Editing a nanobody against a Chitinophaga DUF4440 protein

The surface this nanobody covers has a greasy helical stretch, with a tryptophan among small nonpolar side chains, and neighbouring strands and loops that carry lysine and arginine. It belongs to a DUF4440 domain-containing protein from Chitinophaga. Every structure here, and every gain, loss or tie, is a computed estimate rather than a measurement.

The target sequence, which may be one domain of the protein: MNLTATASSMIIDFHVDIAKWFRADESLSKDQLLQYFSADFHMEGPGGNTMGLSELAAWLPVAQGSRPDIVITIDKLEVFSTFHHTLAYYEEKQEMKDKTTVRRSSAVFRMEDGKLKWWQLKEEWI

The starting nanobody: QVQLVESGGGLVQPGGSLRLSCVDSRSTSLILAINWYRQAPGKERELVAALLLFFEPDYADSVKGRFTISRDNAKNTVYLQMRDLKPEDTAVYYCNLPTFRNPGGGPWGQGTQVTVSS

Folding the sequences together gives this model.
């Protein structure tokens, strides 16, 4: 398995999926979105809010349909693998009808039961 | 039943400031999203500010630049800071959490009265 290619695809595919979720595309379930993440997932969002998987799961229904015109673009994606972890840096641009935001993300992935999982995430406004 | 509770309203002169608070009465759950609404006598309730975790806040054009929504996670409280208040801001202010599956929001609390008069 090429872990850098796998992590790159996960990052792109997740942002396609989460954009569908924000647009209320009913072809996705909450469980499909949560499968990207480790049971031990932890993140720090922009502004310093921290959450684990259970809080993310609570957030998803609140966020569903919240941004019906959103377009998400991933840019400056760099991925590095060590023996035990895969690290990624990227920028996420979110465009809505009258607003554009950009955040920089630092992510750590690890192998769990033969599958690569999102383990750590930090996001910052830029 | 869980209900969001508004406070911080009052009587203020034009140009004055107030900070409204919104608290989840159930306690310590992280507030993931809050909308602020207002309703003047004889008018429909209107959205003035919206906060959803991981997004920048949104504001109605009539309050943009004067109102700021923020969150204090240590107190599990969301605030609406209102500056440069005008008589047309006079209303009962409510916080609520509409979702895609409950776009009307509710149940509604009693709200907090803001009165701007000279």
């Amino acid at each position: 398995m090429n872990l850098t290619a796998t992590a790159s695809s996960m990052i792109i595919d997740f942002h396609v999926d989460i954009a569908k979720w924000f647009r209320a595309d009913e072809s996705l379930s909450k469980d499909q979105l949560l499968q990207y993440f480790s049971a031990d997932f932890h993140m720090e969002g922009p502004g310093g809010n921290t959450m684990g998987l259970s809080e993310l799961a609570a957030w998803l229904p609140v966020a569903q349909g919240s941004r019906p015109d959103i377009v998400i673009t991933i840019d400056k994606l760099e991925v590095f693998s060590t023996f035990h972890h895969t690290l990624a840096y990227y920028e996420e641009k979110q465009e809505m009808k009258d607003k554009t935001t950009v955040r920089r993300s630092s992510a750590v992935f690890r192998m769990e039961d033969g599958k690569l999982k999102w383990w750590q995430l930090k996001e910052e406004w830029i | 039943q869980v209900q969001l509770v508004e406070s911080g309203g009052g009587l203020v002169q034009p140009g004055g400031s107030l900070r409204l608070s919104c608290v989840d009465s159930r306690s310590t759950s992280l507030i993931l999203a809050i909308n602020w609404y207002r309703q003047a006598p004889g008018k429909e309730r209107e959205l003035v500010a919206a906060l959803l975790l991981f997004f920048e806040p949104d504001y109605a054009d009539s309050v943009k630049g004067r109102f700021t929504i923020s969150r204090d996670n240590a107190k599990n409280t969301v605030y609406l800071q209102m500056r440069d208040l005008k008589p047309e801001d006079t209303a009962v202010y409510y916080c609520n959490l509409p979702t895609f599956r409950n776009p009307g929001g509710g149940p509604w609390g009693q709200g907090t009265q803001v009165t701007v008069s000279s």

Numbering runs sequentially along each chain, with no antibody scheme. Each round edits the nanobody and compares the result with the working design, the best version so far.

In the binder's CDR1, L32 rests on target A58 and W59. Would L32F make the binder better? Probably, yes, and the edit is kept. The phenylalanine holds both contacts and adds target M51 and V62, so the broader ring likely covers more of this greasy patch. Elsewhere, binder D58 loses its salt bridge to target R67.

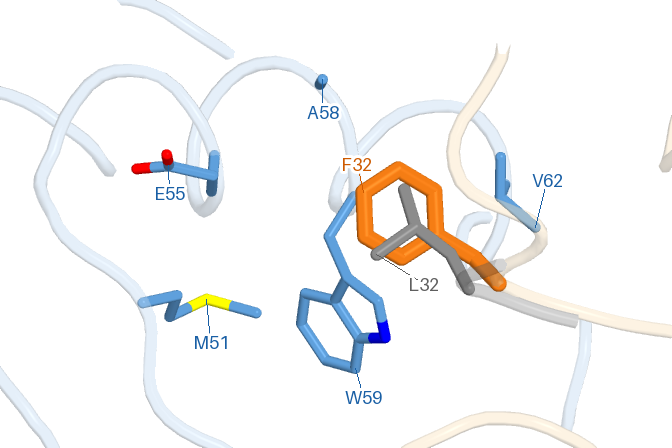
L32F beside target M51, A58, W59 and V62, with the old side chain gray, the new one orange and target residues blue. Dashes in these pictures mark polar contacts in a single prediction; the text goes by what most predictions agree on, which may be fewer bonds.

Binder D58, in CDR2, still pairs with target K99. Does D58G improve recognition of the target? No, predicted recognition worsens sharply, and no reliable bound structure emerges. Glycine removes the charge and loosens the backbone, and either could matter.

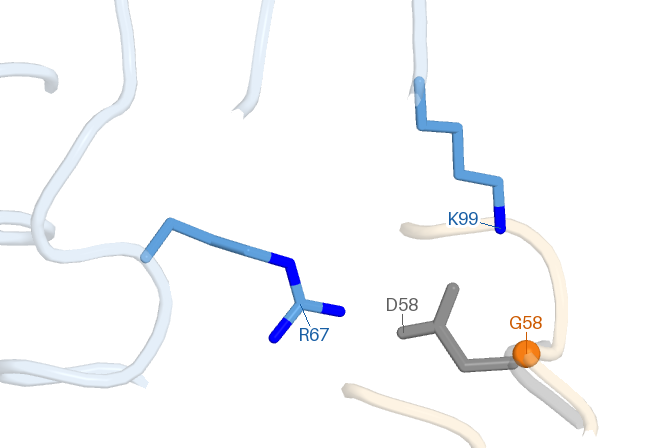
D58G overlaid on the earlier pose, near target R67 and K99.

In CDR3, binder F100 touches target A24. Would the F100Y variant be preferred over the working design? Yes, it is predicted to bind better, and it takes over. The tyrosine lies against target G65 and S66, while binder E56 gains contact with target K99 and binder R101 with target Q64. A hydroxyl may suit this polar loop, though it makes no evident hydrogen bond.

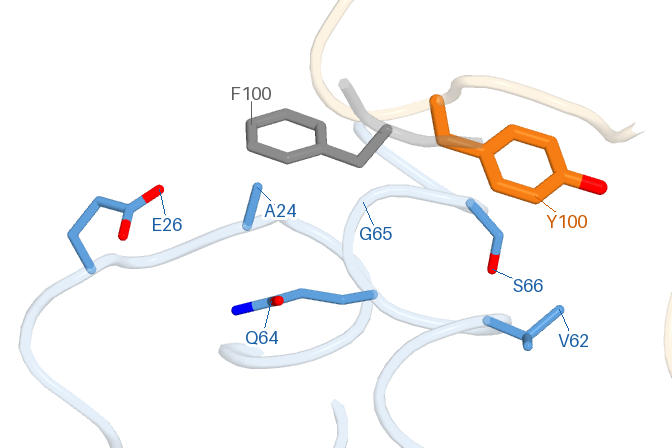
F100Y among target A24, Q64, G65 and S66.

Binder F32 sits on the target's helical patch, L53 touches target N49 and hydrogen-bonds through its backbone to W59, and binder D58 pairs with target K99. After F32L, L53R and D58E, how well does the binder bind? Probably far less well, with no convincing pose. The set gives up a ring, adds a charge and lengthens an acid, and their effects cannot be separated.

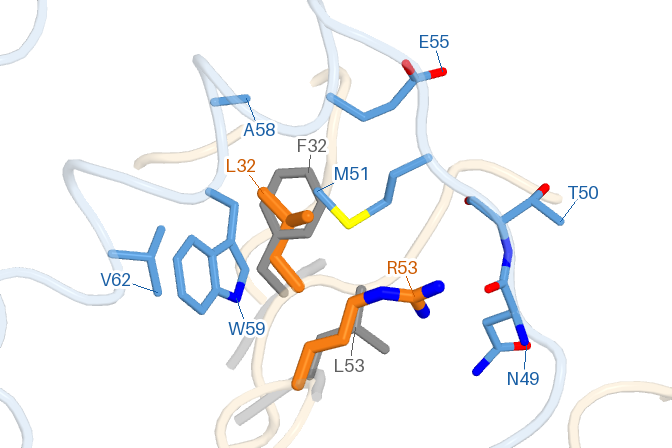
F32L and L53R near target N49, M51, A58 and W59.

The ring of binder F54, in CDR2, lies against target M43, G45, P46, M51 and W59, and its backbone hydrogen-bonds to target R103. Does F54G improve binding? No, predicted binding is much worse, and the complex has no dependable arrangement. With the rest of the loop unchanged, removing the ring probably leaves too little to hold it in place.

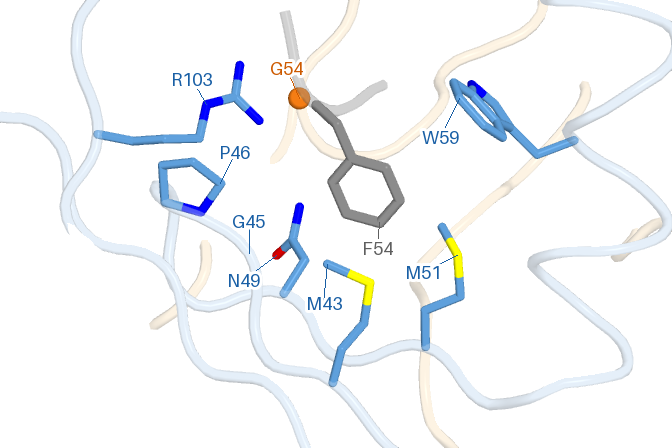
F54G beside target M43, P46, M51, W59 and R103.

Binder A33 grazes target V62, F54 has the contacts just described, and binder R101 forms a salt bridge with target E26 and a hydrogen bond with Q64. Would A33P, F54Y and R101W make the binder better? Probably not; it looks far worse, with no settled pose. Proline could strain CDR1, the hydroxyl could crowd a nonpolar site, and tryptophan cannot keep the salt bridge.

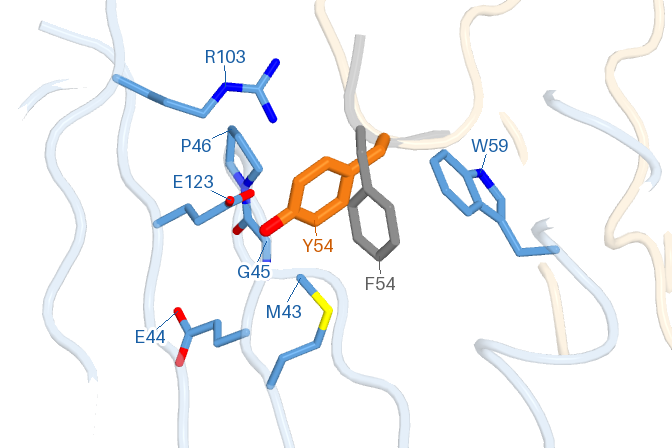
F54Y overlaid on the earlier pose, near target M43, P46, W59 and R103.

In CDR2, binder L52 touches target A63, while in CDR3, Y100 meets target G65 and S66, and R101 meets E26 and Q64. Do L52F, Y100F and R101L improve recognition? No, it is predicted to fall steeply, and the binder finds no clear placement. Added bulk at 52 or lost polar groups in CDR3 could be responsible.

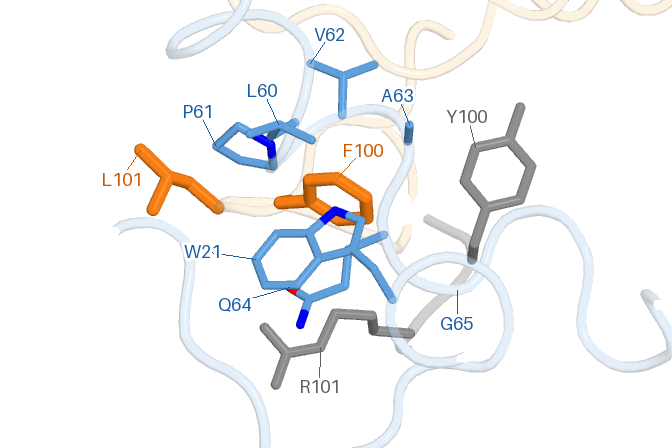
Y100F and R101L overlaid on the earlier pose, near target V62, Q64 and G65.

Binder Y100 remains against target G65 and S66. Would the Y100E variant be preferred? No; neither is predicted to bind better, so tyrosine stays. The glutamate forms a salt bridge with target K30 and touches target A58, and binder P103 reaches target P61. The contacts gained by binder E56 and R101 in round three disappear, suggesting an even trade.

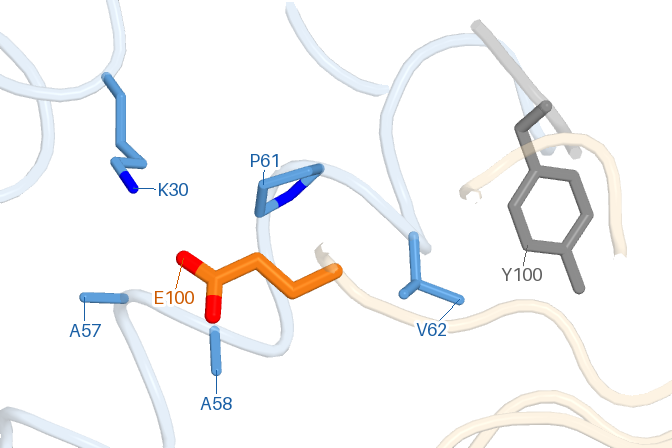
Y100E near target K30, A58 and P61, with the old binder laid onto the new pose.

Binder T28, in CDR1, has no steady partner, F32 covers target A58, W59 and V62, and R101 holds target E26 and Q64. After T28N, F32L and R101S, how well does the binder bind? Probably less well than before. Neither N28 nor S101 holds the target, and L32 misses target V62, although binder L52 and L97 pick it up. The smaller side chain at 32 and the lost salt bridge are both plausible causes.

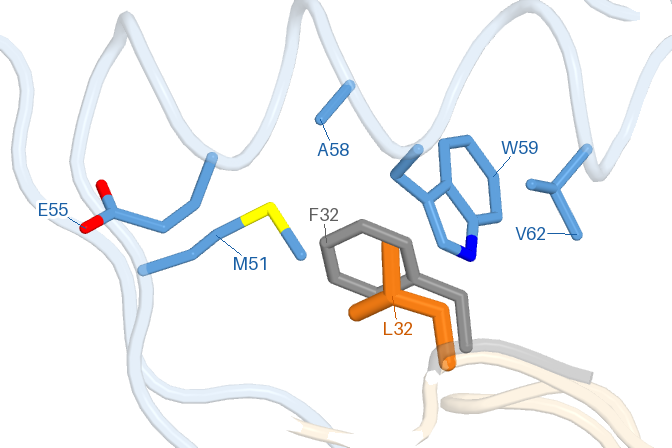
F32L against target A58, W59 and V62.

Binder L52 rests on target A63. Does L52Y improve binding? No, it makes predicted binding much worse. The tyrosine meets target S66 instead, binder Y100 shifts from S66 to target A24 and Q64, and binder E56 and R101 each lose a contact. The ring may be too large for the leucine's place.

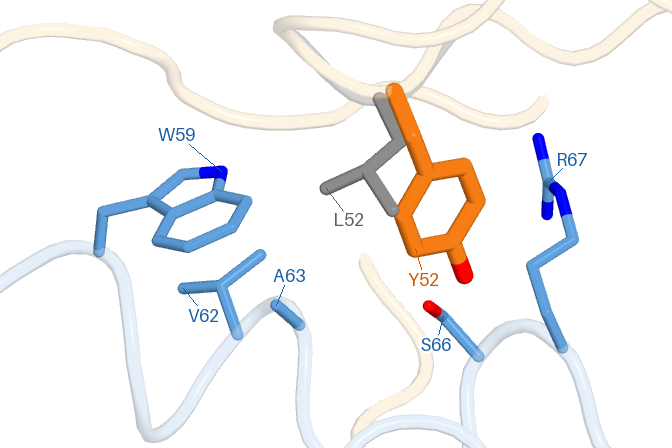
L52Y near target V62, A63 and S66.

Would Y100L, replacing the binder's ring beside target G65 and S66, make the binder better? Probably not; it looks much worse. Leucine touches only target Q64, and the round-three gains at binder E56 and R101 vanish. Since glutamate is tolerated here, a ring seems optional, but leucine offers neither a broad face nor a polar tip.

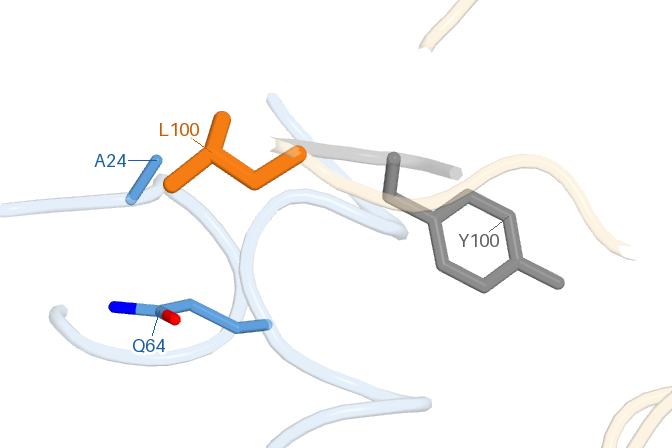
Y100L near target A24 and Q64, with the old binder laid onto the new pose.

Within CDR2, binder F54 covers the target patch around M43 and P46, F55 lies on target F22, W59 and R67, and E56 touches target K99, T101 and W125. Do F54G, F55Q and E56P improve recognition? Yes, predicted recognition improves greatly, and all three are carried forward.

Binder G54 keeps the backbone bond to target R103. Q55 still touches target F22 and R67 and now hydrogen-bonds to R67 and Q94. P56 bonds through its backbone to target R67 and nestles against M96, K99 and T101. Binder L52 and L97 also gain contacts on the helical patch, while Y100 moves to target A24, E26 and Q64. F54G alone fares badly, so its effect depends on its neighbours. Perhaps glycine lets the loop bend, proline stiffens it and glutamine anchors it, but no single edit can claim the gain.

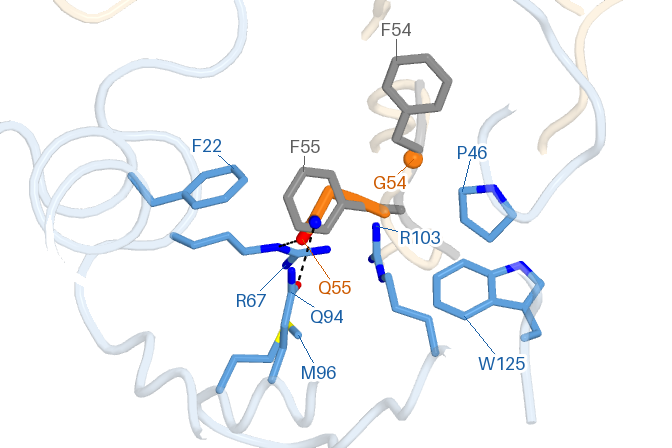
F54G and F55Q among target F22, R67, Q94 and R103.

Binder F32 now touches target M51, E55, A58 and W59, L52 covers W59, V62 and A63, and Y100 hydrogen-bonds to target E26. Would a variant with F32P, L52V and Y100I be preferred? No, the working design is predicted to bind far better, and the variant has no trustworthy pose. All three side chains shrink, which probably sacrifices too much contact.

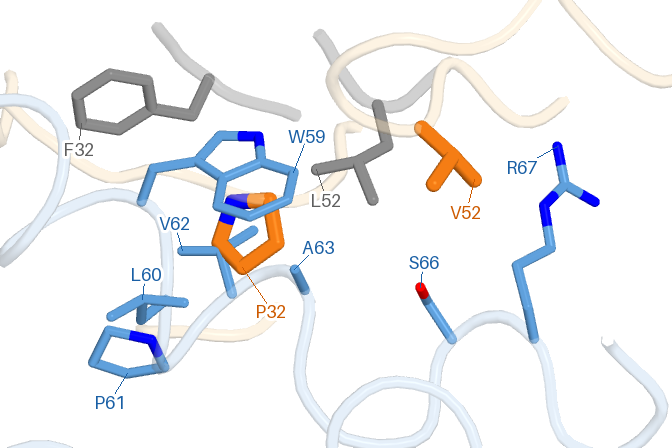
F32P and L52V overlaid on the earlier pose, near target W59, V62 and A63.

Binder F32 and L52 share target W59, and L97, in CDR3, touches target V62. After F32H, L52I and L97Y, how well does the binder bind? Probably much less well, as no credible complex forms. Extra polarity and altered shapes may fit this greasy helix poorly, though the culprit is unclear.

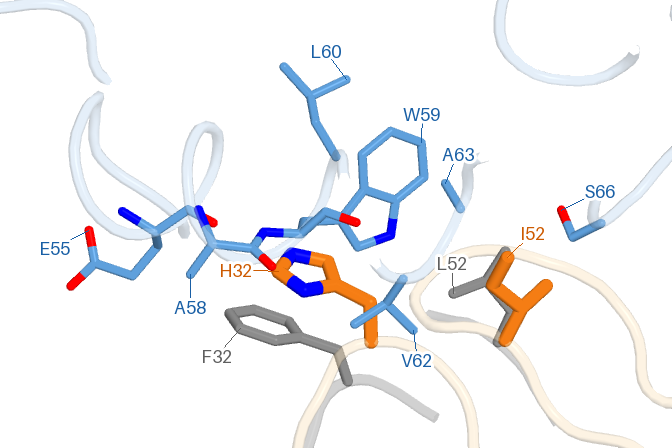
F32H and L52I overlaid on the earlier pose, near target A58, W59, V62 and A63.

Binder D58 again pairs with both target R67 and K99, F32 sits on the helix, and Y100 bonds to target E26. Do F32L, D58T and Y100L improve binding? No, they make predicted binding worse. T58 only brushes target R67, L32 trades target M51 and E55 for V62, and L100 moves to target E55. Losing two salt bridges and a hydrogen bond plausibly contributes.

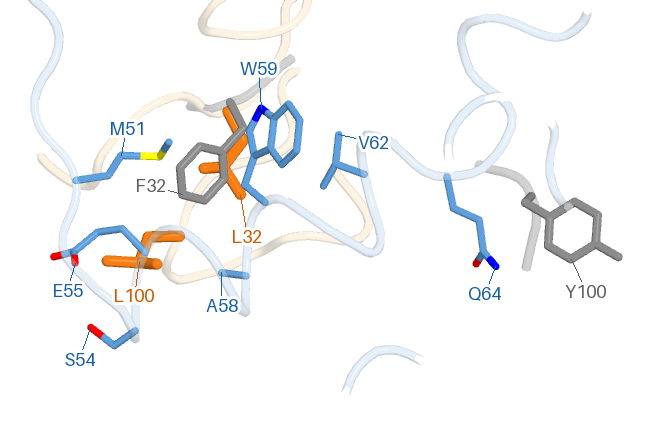
F32L and Y100L near target E55, A58, W59 and Q64.

Binder R101 now makes only glancing contact with target Q64. Would R101W make the binder better? Probably not; it looks far worse, with no reliable pose. So faint a contact does not explain the drop, though a bulky ring might disturb CDR3.

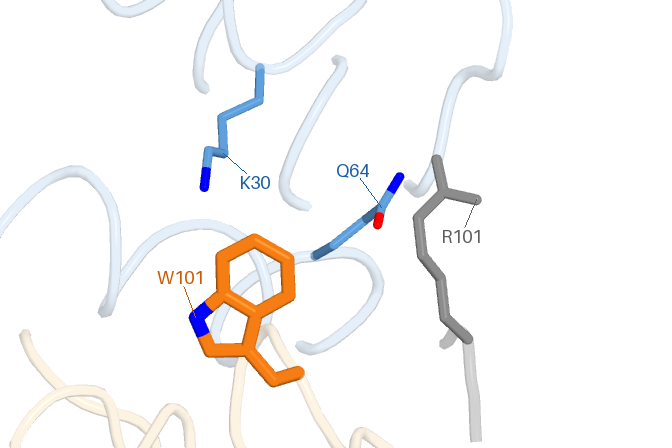
R101W overlaid on the earlier pose, near target K30 and Q64.

Binder P56 lies against target M96, K99 and T101, with its backbone bonded to R67. Does P56D improve recognition? No, predicted recognition is far poorer, and the binding position becomes uncertain. Despite the positive charges nearby, proline's rigidity and nonpolar ring seem more useful than an acid.

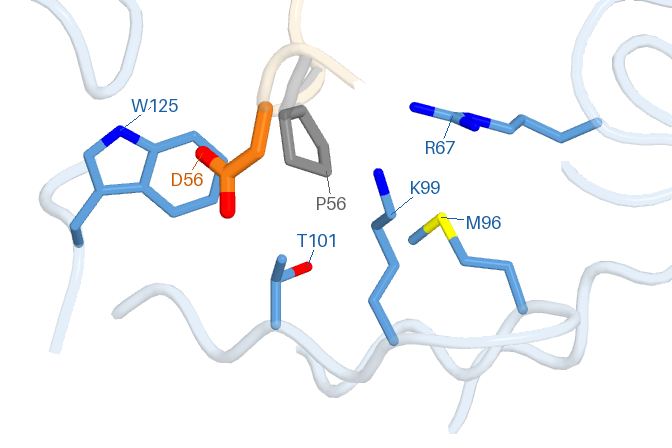
P56D overlaid on the earlier pose, near target R67, M96, K99 and T101.

The best design overall comes from round twelve and carries L32F, F54G, F55Q, E56P and F100Y. It is predicted to bind far better than the start, with a confidently modelled interface.

Its sequence: QVQLVESGGGLVQPGGSLRLSCVDSRSTSLIFAINWYRQAPGKERELVAALLLGQPPDYADSVKGRFTISRDNAKNTVYLQMRDLKPEDTAVYYCNLPTYRNPGGGPWGQGTQVTVSS

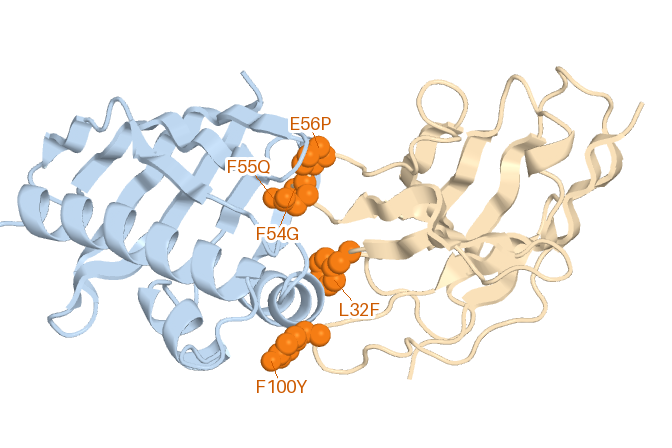
The final complex, with the target pale blue, the binder pale orange and side chains that differ from the start as orange spheres.

For this target, the predictions favor nonpolar cover over the helix around W59 and V62, supplied by phenylalanine at binder position 32 and leucines at 52 and 97. In CDR2 they favor G54, Q55 and P56 as a set, hydrogen-bonding to target R103, Q94 and R67. Backbone bonds from binder L53 and P57 flank that set, and an aspartate at binder position 58 pairs with target R67 and K99. At binder position 100 they favor tyrosine, able to bond to target E26, although glutamate ties with it before the CDR2 change.

The predictions argue against tyrosine at binder position 52, aspartate at 56, glycine at 58, leucine at 100 and tryptophan at 101, and against removing the ring at 54 without its two companion edits.